# Fitting a minibinder to a DUF4878 protein

The target was a DUF4878 domain-containing protein from Bacteroidota, and the sequence used may represent a single domain. Its binding site combined hydrophobic side chains from helices, an exposed strand and loops carrying charged residues.

Target sequence: MNKLKHLLLVSLIIPFMMSCSSKRSPEATVEAFVEAVNSRNWDEAKALSSEESAATINILSGFGSEGDGEVISIDINEEATKITGDTAAVSGKDQNNMEMVYELIMEDGQWKVHVPMDKMFGGSMEK

The starting binder had 67 residues and met this site with an N-terminal loop and two helices.

Starting sequence: NPPPPASFLVQFLKVFIKRTKKAIKKAIKEGAPEDKILKLITKLAILRTMFINTAEAEGIEIKPEDL

The two are predicted to dock like this:
């Protein structure tokens, strides 16, 4: 009985402290994620992405460490950001002026880049 | 109808293809071992396949310069 009451109090305090101490917008999350990938900081890229996205980041890390060259960028259109409950879409143009969208989900009170990897393998991951 | 926006997968795969192509050119110029060059060519082939699959799944036009 007393342990349950203390656990509930801690649970209420933890979400409140997270909300007050550190907020990162969907746009700031995308910028941090792009910077992590450009720096080949794959641990940080995974920390900025959803749990379901970890396999995607691991695959990208195997191919994204080659050489130098074109820098990944996004010119974010903040007016186009769409937030619907626990999901968000951040839009902008890439380094080649191509329209881009980053999808995000809310996990543990933080926006996370969300990219499940099934698109990259076509039918090979399906039945 | 405007083209659909690309996901970050398309963005990253395009960049990784360009970087890998440049790495192959550099390795050849510097006389790198044949097994290193073959490994890079293999990576490029896999990247191109992942890019094509992703672009097709998203309805993104594939341009020759992207491969």
């Amino acid at each position: 009985m007393n342990k349950l009451k203390h656990l509930l109090l801690v649970s209420l305090i933890i979400p409140f402290m997270m909300s007050c101490s550190s907020k990162r917008s969907p746009e700031a999350t995308v910028e941090a994620f792009v910077e992590a990938v450009n720096s080949r900081n794959w641990d940080e890229a995974k920390a900025l992405s959803s749990e379901e996205s970890a396999a995607t980041i691991n695959i990208l890390s195997g191919f994204g460490s080659e050489g130098d060259g074109e820098v990944i960028s996004i010119d974010i259109n903040e007016e186009a950001t769409k937030i619907t409950g626990d999901t968000a879409a951040v839009s902008g143009k890439d380094q080649n002026n191509m329209e881009m969208v980053y999808e995000l989900i809310m996990e543990d009170g933080q926006w996370k880049v969300h990219v499940p990897m099934d698109k990259m393998f076509g039918g090979s991951m399906e039945k | 109808n405007p083209p659909p926006p690309a996901s970050f997968l398309v963005q990253f795969l395009k960049v990784f293809i360009k970087r890998t192509k440049k790495a192959i050119k550099k390795a050849i110029k510097e006389g790198a071992p044949e097994d290193k060059i073959l490994k890079l060519i293999t990576k490029l082939a896999i990247l191109r396949t992942m890019f094509i699959n992703t672009a097709e799944a998203e309805g993104i036009e594939i341009k020759p310069e992207d491969l």

The loop lay along target E99, M100 and V101. The first helix faced target F33, V37, L60 and I72, while the second crossed target F63 and reached K119 and M120.

All structures and binding effects here are model predictions, so experiments might show something different. Each round made one or more replacements in the current lead, the best binder so far, and was compared with it.

## The flanks near target E66 and M120

Round 1 tried T20I+T54W, and predicted affinity stayed about level. In the first helix, I20 rested against target E66, which threonine had only grazed. In the second, W54 spread over target K119, M120 and F121. However, binder N53 lost its hydrogen bond to the backbone of target M120, and binder E58 lost its salt bridge with target K119. Gains and losses may have cancelled, and the starting design remained the lead.

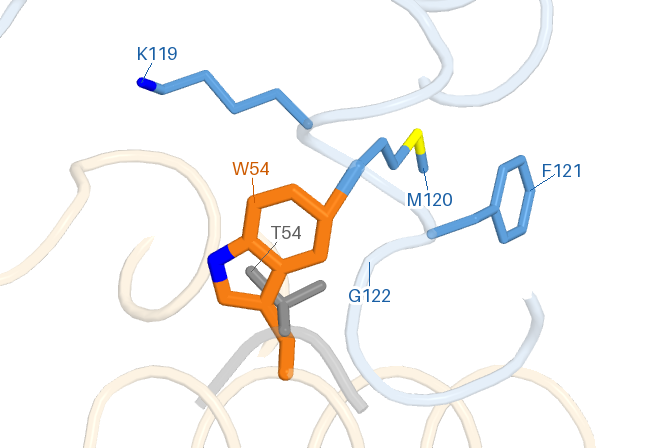
T54W beside target K119, M120, F121 and G122, with the old side chain in gray, the new one in orange and target residues in blue. Here and below, any dashes link polar atoms that lie close in one sampled model; the discussion ignores those that don't recur across predictions.

K36R, in round 2, was predicted to be tolerated, with no clear gain. Lysine at this second-helix position had made no lasting target contact, whereas arginine formed a salt bridge with target E66. Exposed charge pairs compete with water, which may explain the lack of benefit. The replacement was not kept.

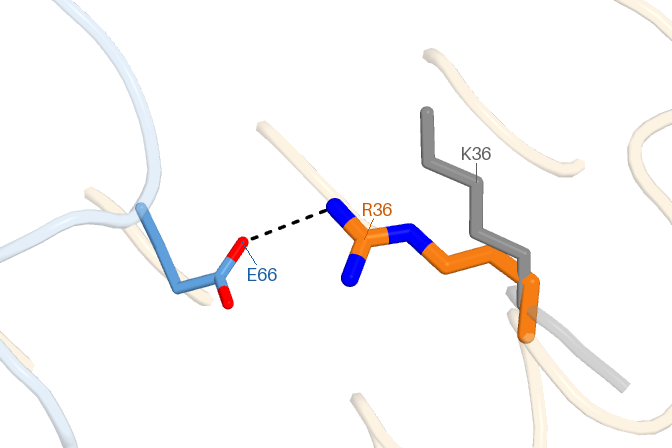
K36R with target E66.

In round 3, T49V scored about the same as the current lead. Neither threonine nor the similarly shaped valine engaged the target from this spot on the second helix, so removing the hydroxyl changed little. The lead stayed as it was.

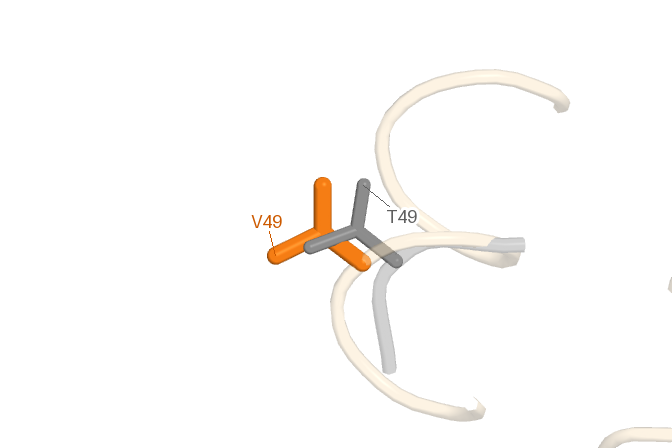
T49V, with no target residue near enough to be drawn.

## The two helices and the patch around target L60

Round 4 combined L13F+K36R+E56I, and predicted affinity rose. In the first helix, L13 had only brushed target L60, but the larger F13 lay against both target L60 and M120. Binder R36 again paired with target E66, and position 56, in the second helix, stayed clear of the target.

Since K36R alone had changed little, the added hydrophobic contact at 13 was a plausible cause, though it was not isolated. The gain came despite losing the same N53 hydrogen bond and E58 salt bridge as in round 1. All three replacements were carried forward.

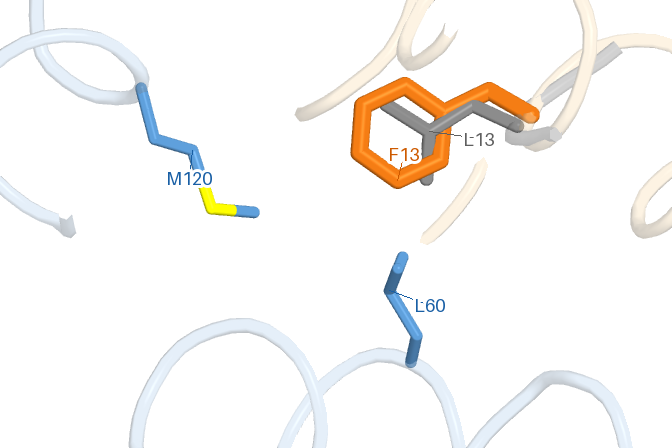
L13F with target L60 and M120.

I24V followed in round 5 and left predicted affinity essentially unchanged. Both side chains at this first-helix position were out of contact with the target, so trimming a carbon cost the interface nothing obvious. The current lead kept I24.

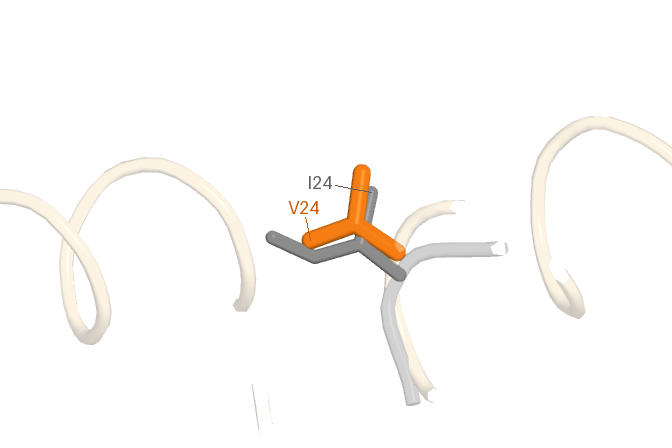
I24V, with no target residue within drawing range.

Round 6 introduced F12M, which was predicted to be advantageous. F12, in the first helix, had touched target F33, V37, L60 and I72, and methionine retained all but F33. Meanwhile binder F8, a helical turn away, gained contact with target V37, L60 and I72, while giving up target V113 and a backbone hydrogen bond to target V101. The slimmer, flexible methionine probably let that neighboring ring settle into the hydrophobic patch. This variant became the lead.

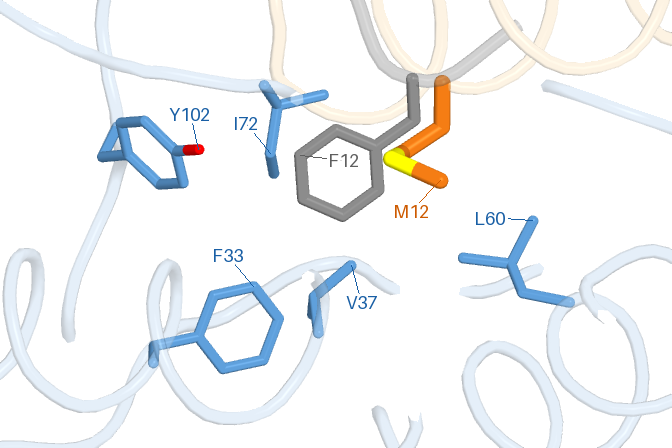
F12M among target F33, V37, L60, I72 and Y102.

With M50L in round 7, the design scored roughly level with the current lead. From the second helix, M50 had reached target I59, F63, M120 and F121, while the shorter leucine met only F63. The contacts did not explain why this loss cost so little. M50 was retained.

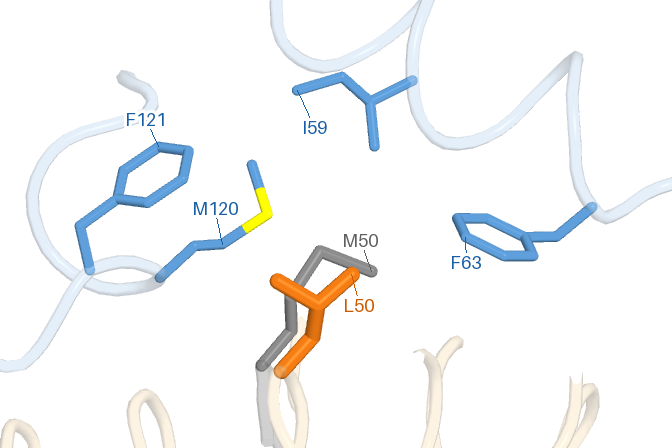
M50L with target I59, F63, M120 and F121.

## The N-terminal loop and the neighboring hydrophobic surface

Round 8 brought A6S+S7A+F13Y, a combination expected to hurt binding. In the loop, S6 preserved the backbone hydrogen bonds to target E99 and V101 and added contact with target M100. A7 remained as peripheral as serine had been.

Y13 formed a hydrogen bond to the backbone of target M120 but lost phenylalanine's nonpolar contacts with target L60 and M120. A hydroxyl may be a poor fit on that greasy surface, although the loop replacements could also have contributed. None was kept.

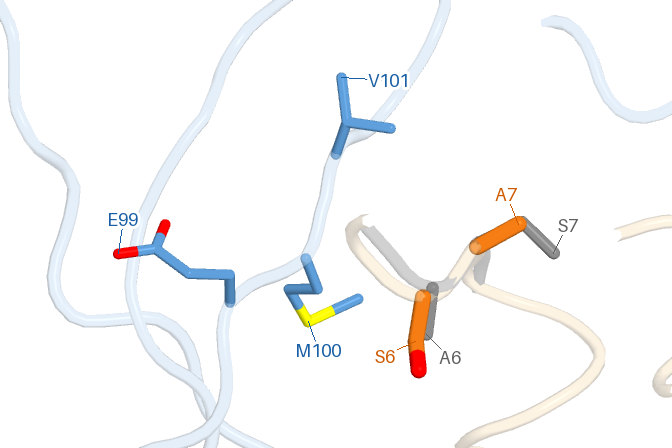
A6S and S7A beside target E99, M100 and V101.

Predicted affinity for round 9's L47N fell below that of the current lead. Leucine in the second helix had leaned on the ring of target F63, which asparagine hardly reached, and nearby binder M50 lost target I59. A short, polar amide was probably a poor cover for an aromatic ring, and L47 stayed.

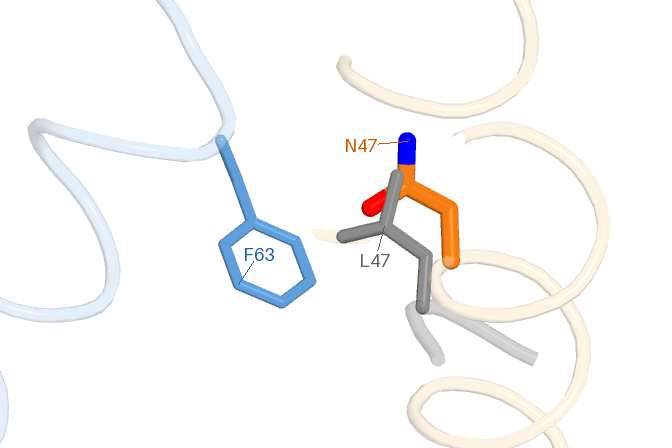
L47N next to target F63.

Round 10 paired P5A+M12E and scored far below the current lead. The variant could not be placed reliably on the target, so its contacts were unknown. Before the change, binder P5 had lain along target E99, M100 and V101, and binder M12 had sat among target V37, L60 and I72. Burying a carboxylate among such hydrophobic residues is costly, making M12E the likelier cause, though P5A was not tested separately. Both were discarded.

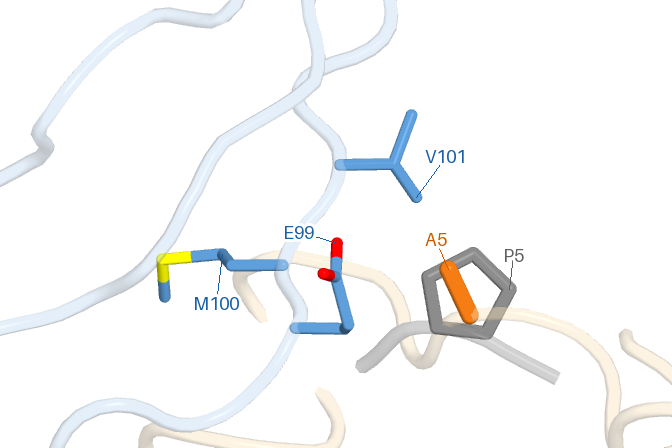
P5A beside target E99, M100 and V101.

## The first helix and the edges of the site

In round 11, M12F+T49V+I56E lowered predicted affinity. The restored F12 regained target F33, but binder F8 lost target V37, L60 and I72, reversing the rearrangement of round 6. Neither V49 nor E56 held a target contact. The pattern supported the idea that phenylalanines at 8 and 12 competed for space, without excluding a role for the other replacements. The lead was unchanged.

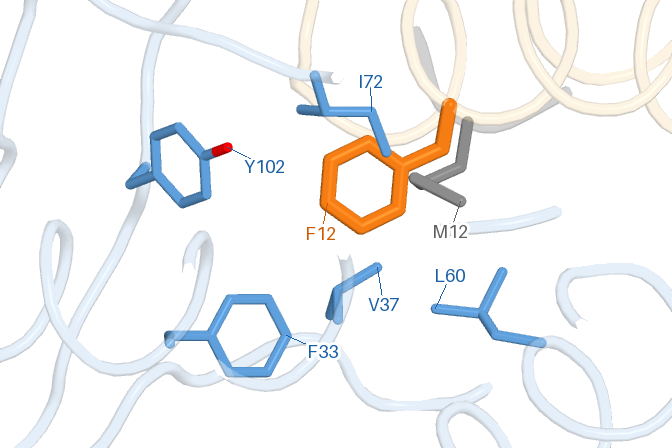
M12F among target F33, V37, L60, I72 and Y102.

S7I, the replacement in round 12, was predicted to be damaging. Like serine, isoleucine only skimmed target M100 and V101, yet the adjacent binder F8 again lost target V37, L60 and I72. Serine often caps the start of a helix, and a bulky, branched substitute may have shifted this junction between loop and helix. The current lead kept S7.

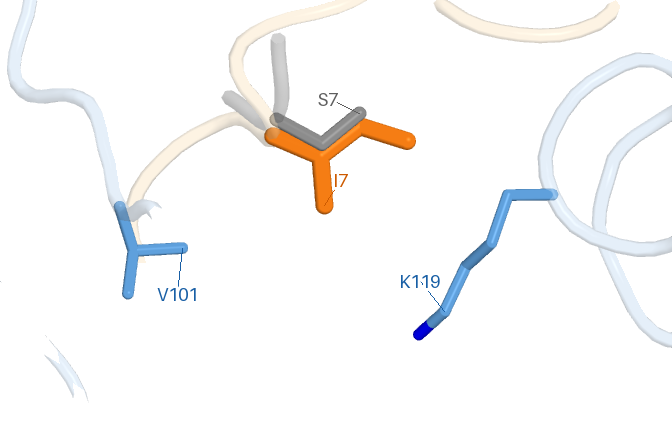
S7I with target V101 and K119.

Round 13 tested F8H+M12Q+F16Y, and predicted affinity dropped sharply. No dependable binding arrangement emerged. In the lead, binder F8 and M12 had shared the patch around target V37, L60 and I72, and binder F16 had covered target L60, F63 and G64. Each replacement added polarity to this nonpolar face, which probably made it harder to bury, but their separate effects were unknown. The set was dropped.

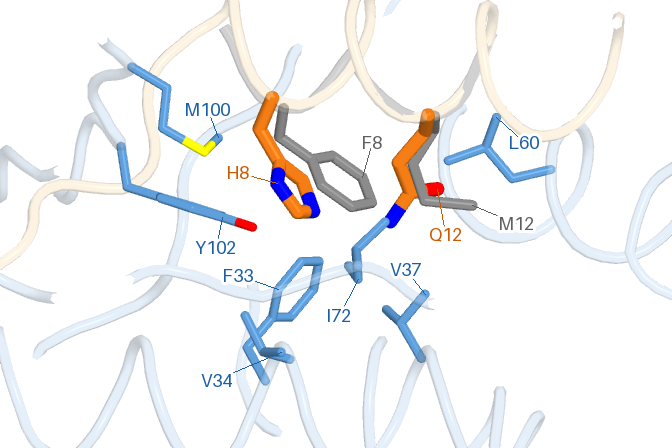
F8H and M12Q, laid onto the earlier design's pose, with target F33, V34, V37, L60, I72, M100 and Y102.

For round 14 the replacement was E58V, which scored below the current lead. E58, in the second helix, had by then regained its salt bridge with target K119, and valine lost touch with the target entirely. The loop also shifted, with binder P3 taking over from P5 along the target strand. Losing the charge pair may have mattered, but round 4 had improved without it, so that explanation was uncertain. E58 was retained.

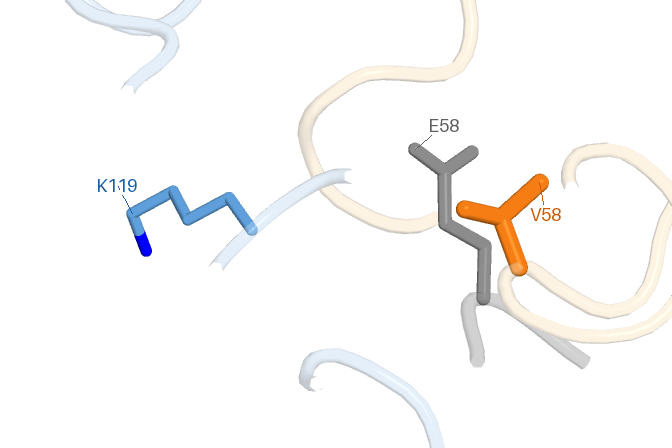
E58V near target K119.

## The surface around target F63 and the exposed strand

Round 15 made the replacement F16L, and it was expected to help. F16 had spanned target L60, F63 and G64, whereas leucine touched only F63. Farther along the first helix, binder V15 gained target I72, and binder K18 and R19 lay against target E70, although K18 lost its salt bridge there. The smaller hydrophobic side chain may have let the helix sit more comfortably. L16 entered the lead.

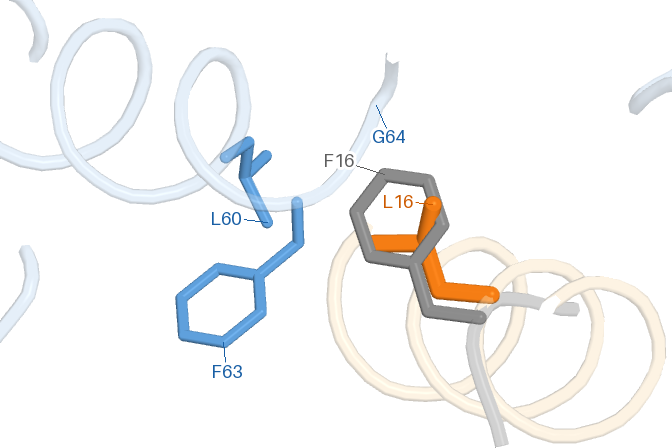
F16L with target L60, F63 and G64.

P33D in round 16 made no clear difference to predicted affinity. This binder position lay in the loop between the helices, where neither proline nor aspartate engaged the target. The added charge presumably stayed in water, and the replacement was not adopted.

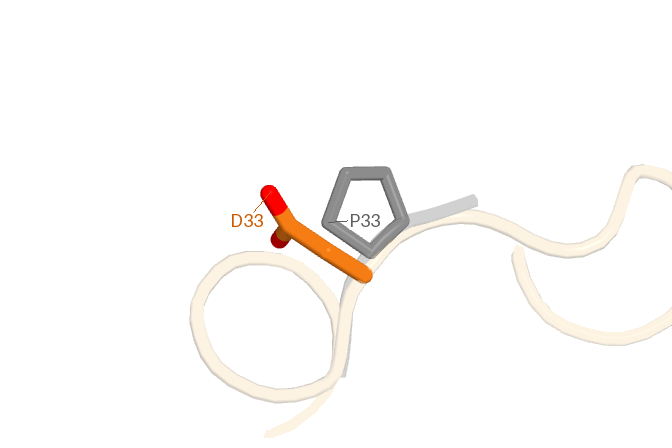
P33D, with no target residue close enough to appear.

Round 17 joined P5L+K14R, and the pair scored above the current lead. L5 covered target E99, M100 and V101, as proline had, while R14 in the first helix lightly touched target M98, which lysine had not. Elsewhere, binder L9 gained target V115 and binder T54 formed a backbone hydrogen bond with target K119. Binder A6 lost its hydrogen bond to target E99, and the E58 salt bridge disappeared again. A more flexible loop may have improved the fit, but neither replacement could be credited alone. Both were kept.

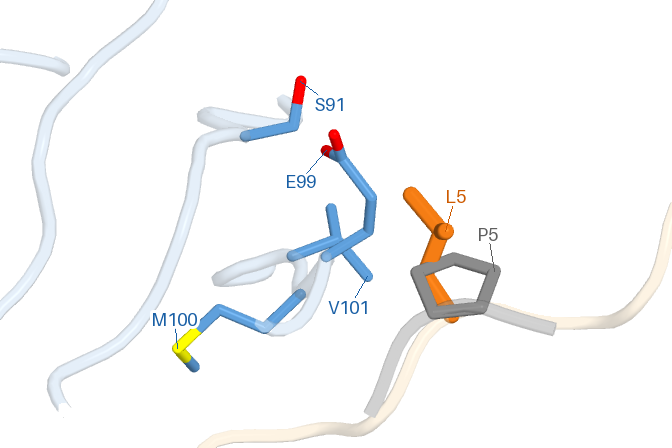
P5L with target S91, E99, M100 and V101.

## The whole interface

The best design overall came from round 17 and carried P5L+F12M+L13F+K14R+F16L+K36R+E56I. It scored far above the starting binder, and its interface was modelled with confidence.

Final sequence: NPPPLASFLVQMFRVLIKRTKKAIKKAIKEGAPEDRILKLITKLAILRTMFINTAIAEGIEIKPEDL

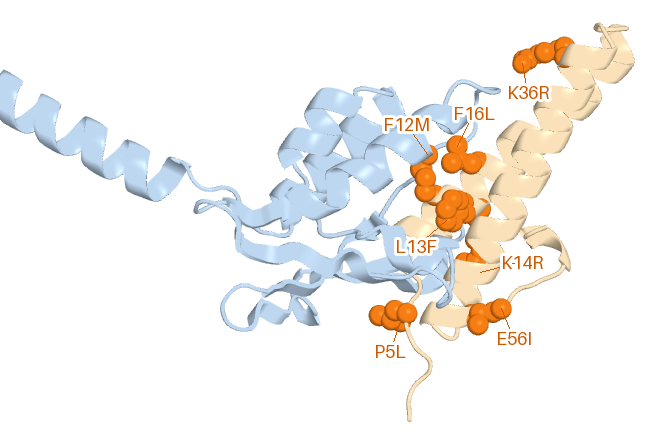
The final complex, with the target in pale blue, the binder in pale orange and side chains that differ from the start as orange spheres.

The predictions favored a hydrophobic first-helix face whose side chains left room for one another. Binder F8 lay across target F33, V37, L60, I72, Y102 and V115, with flexible M12 beside it. Phenylalanine at binder position 13 linked target L60 and M120, while leucine was preferred to phenylalanine at 16. From the second helix, binder I46, L47 and M50 covered target F63, with leucine favored over asparagine at 47 and tolerated at 50.

Around this core, the modelled binder held the target strand through L5 and the backbone of A6, while binder Q11 hydrogen-bonded to target S73, Q95 and Y102. Positive binder side chains suited the acidic rim, with K22 at target E70 and R36 and K43 at target E66, although adding the R36 salt bridge alone brought no clear gain.

The predictions argued against isoleucine at binder position 7, valine at 58 and, above all, combinations that put charged or polar groups into the hydrophobic face at 8, 12 and 16. They favored keeping that face nonpolar and sizing its side chains to fit together, even when a smaller residue touched less of the target.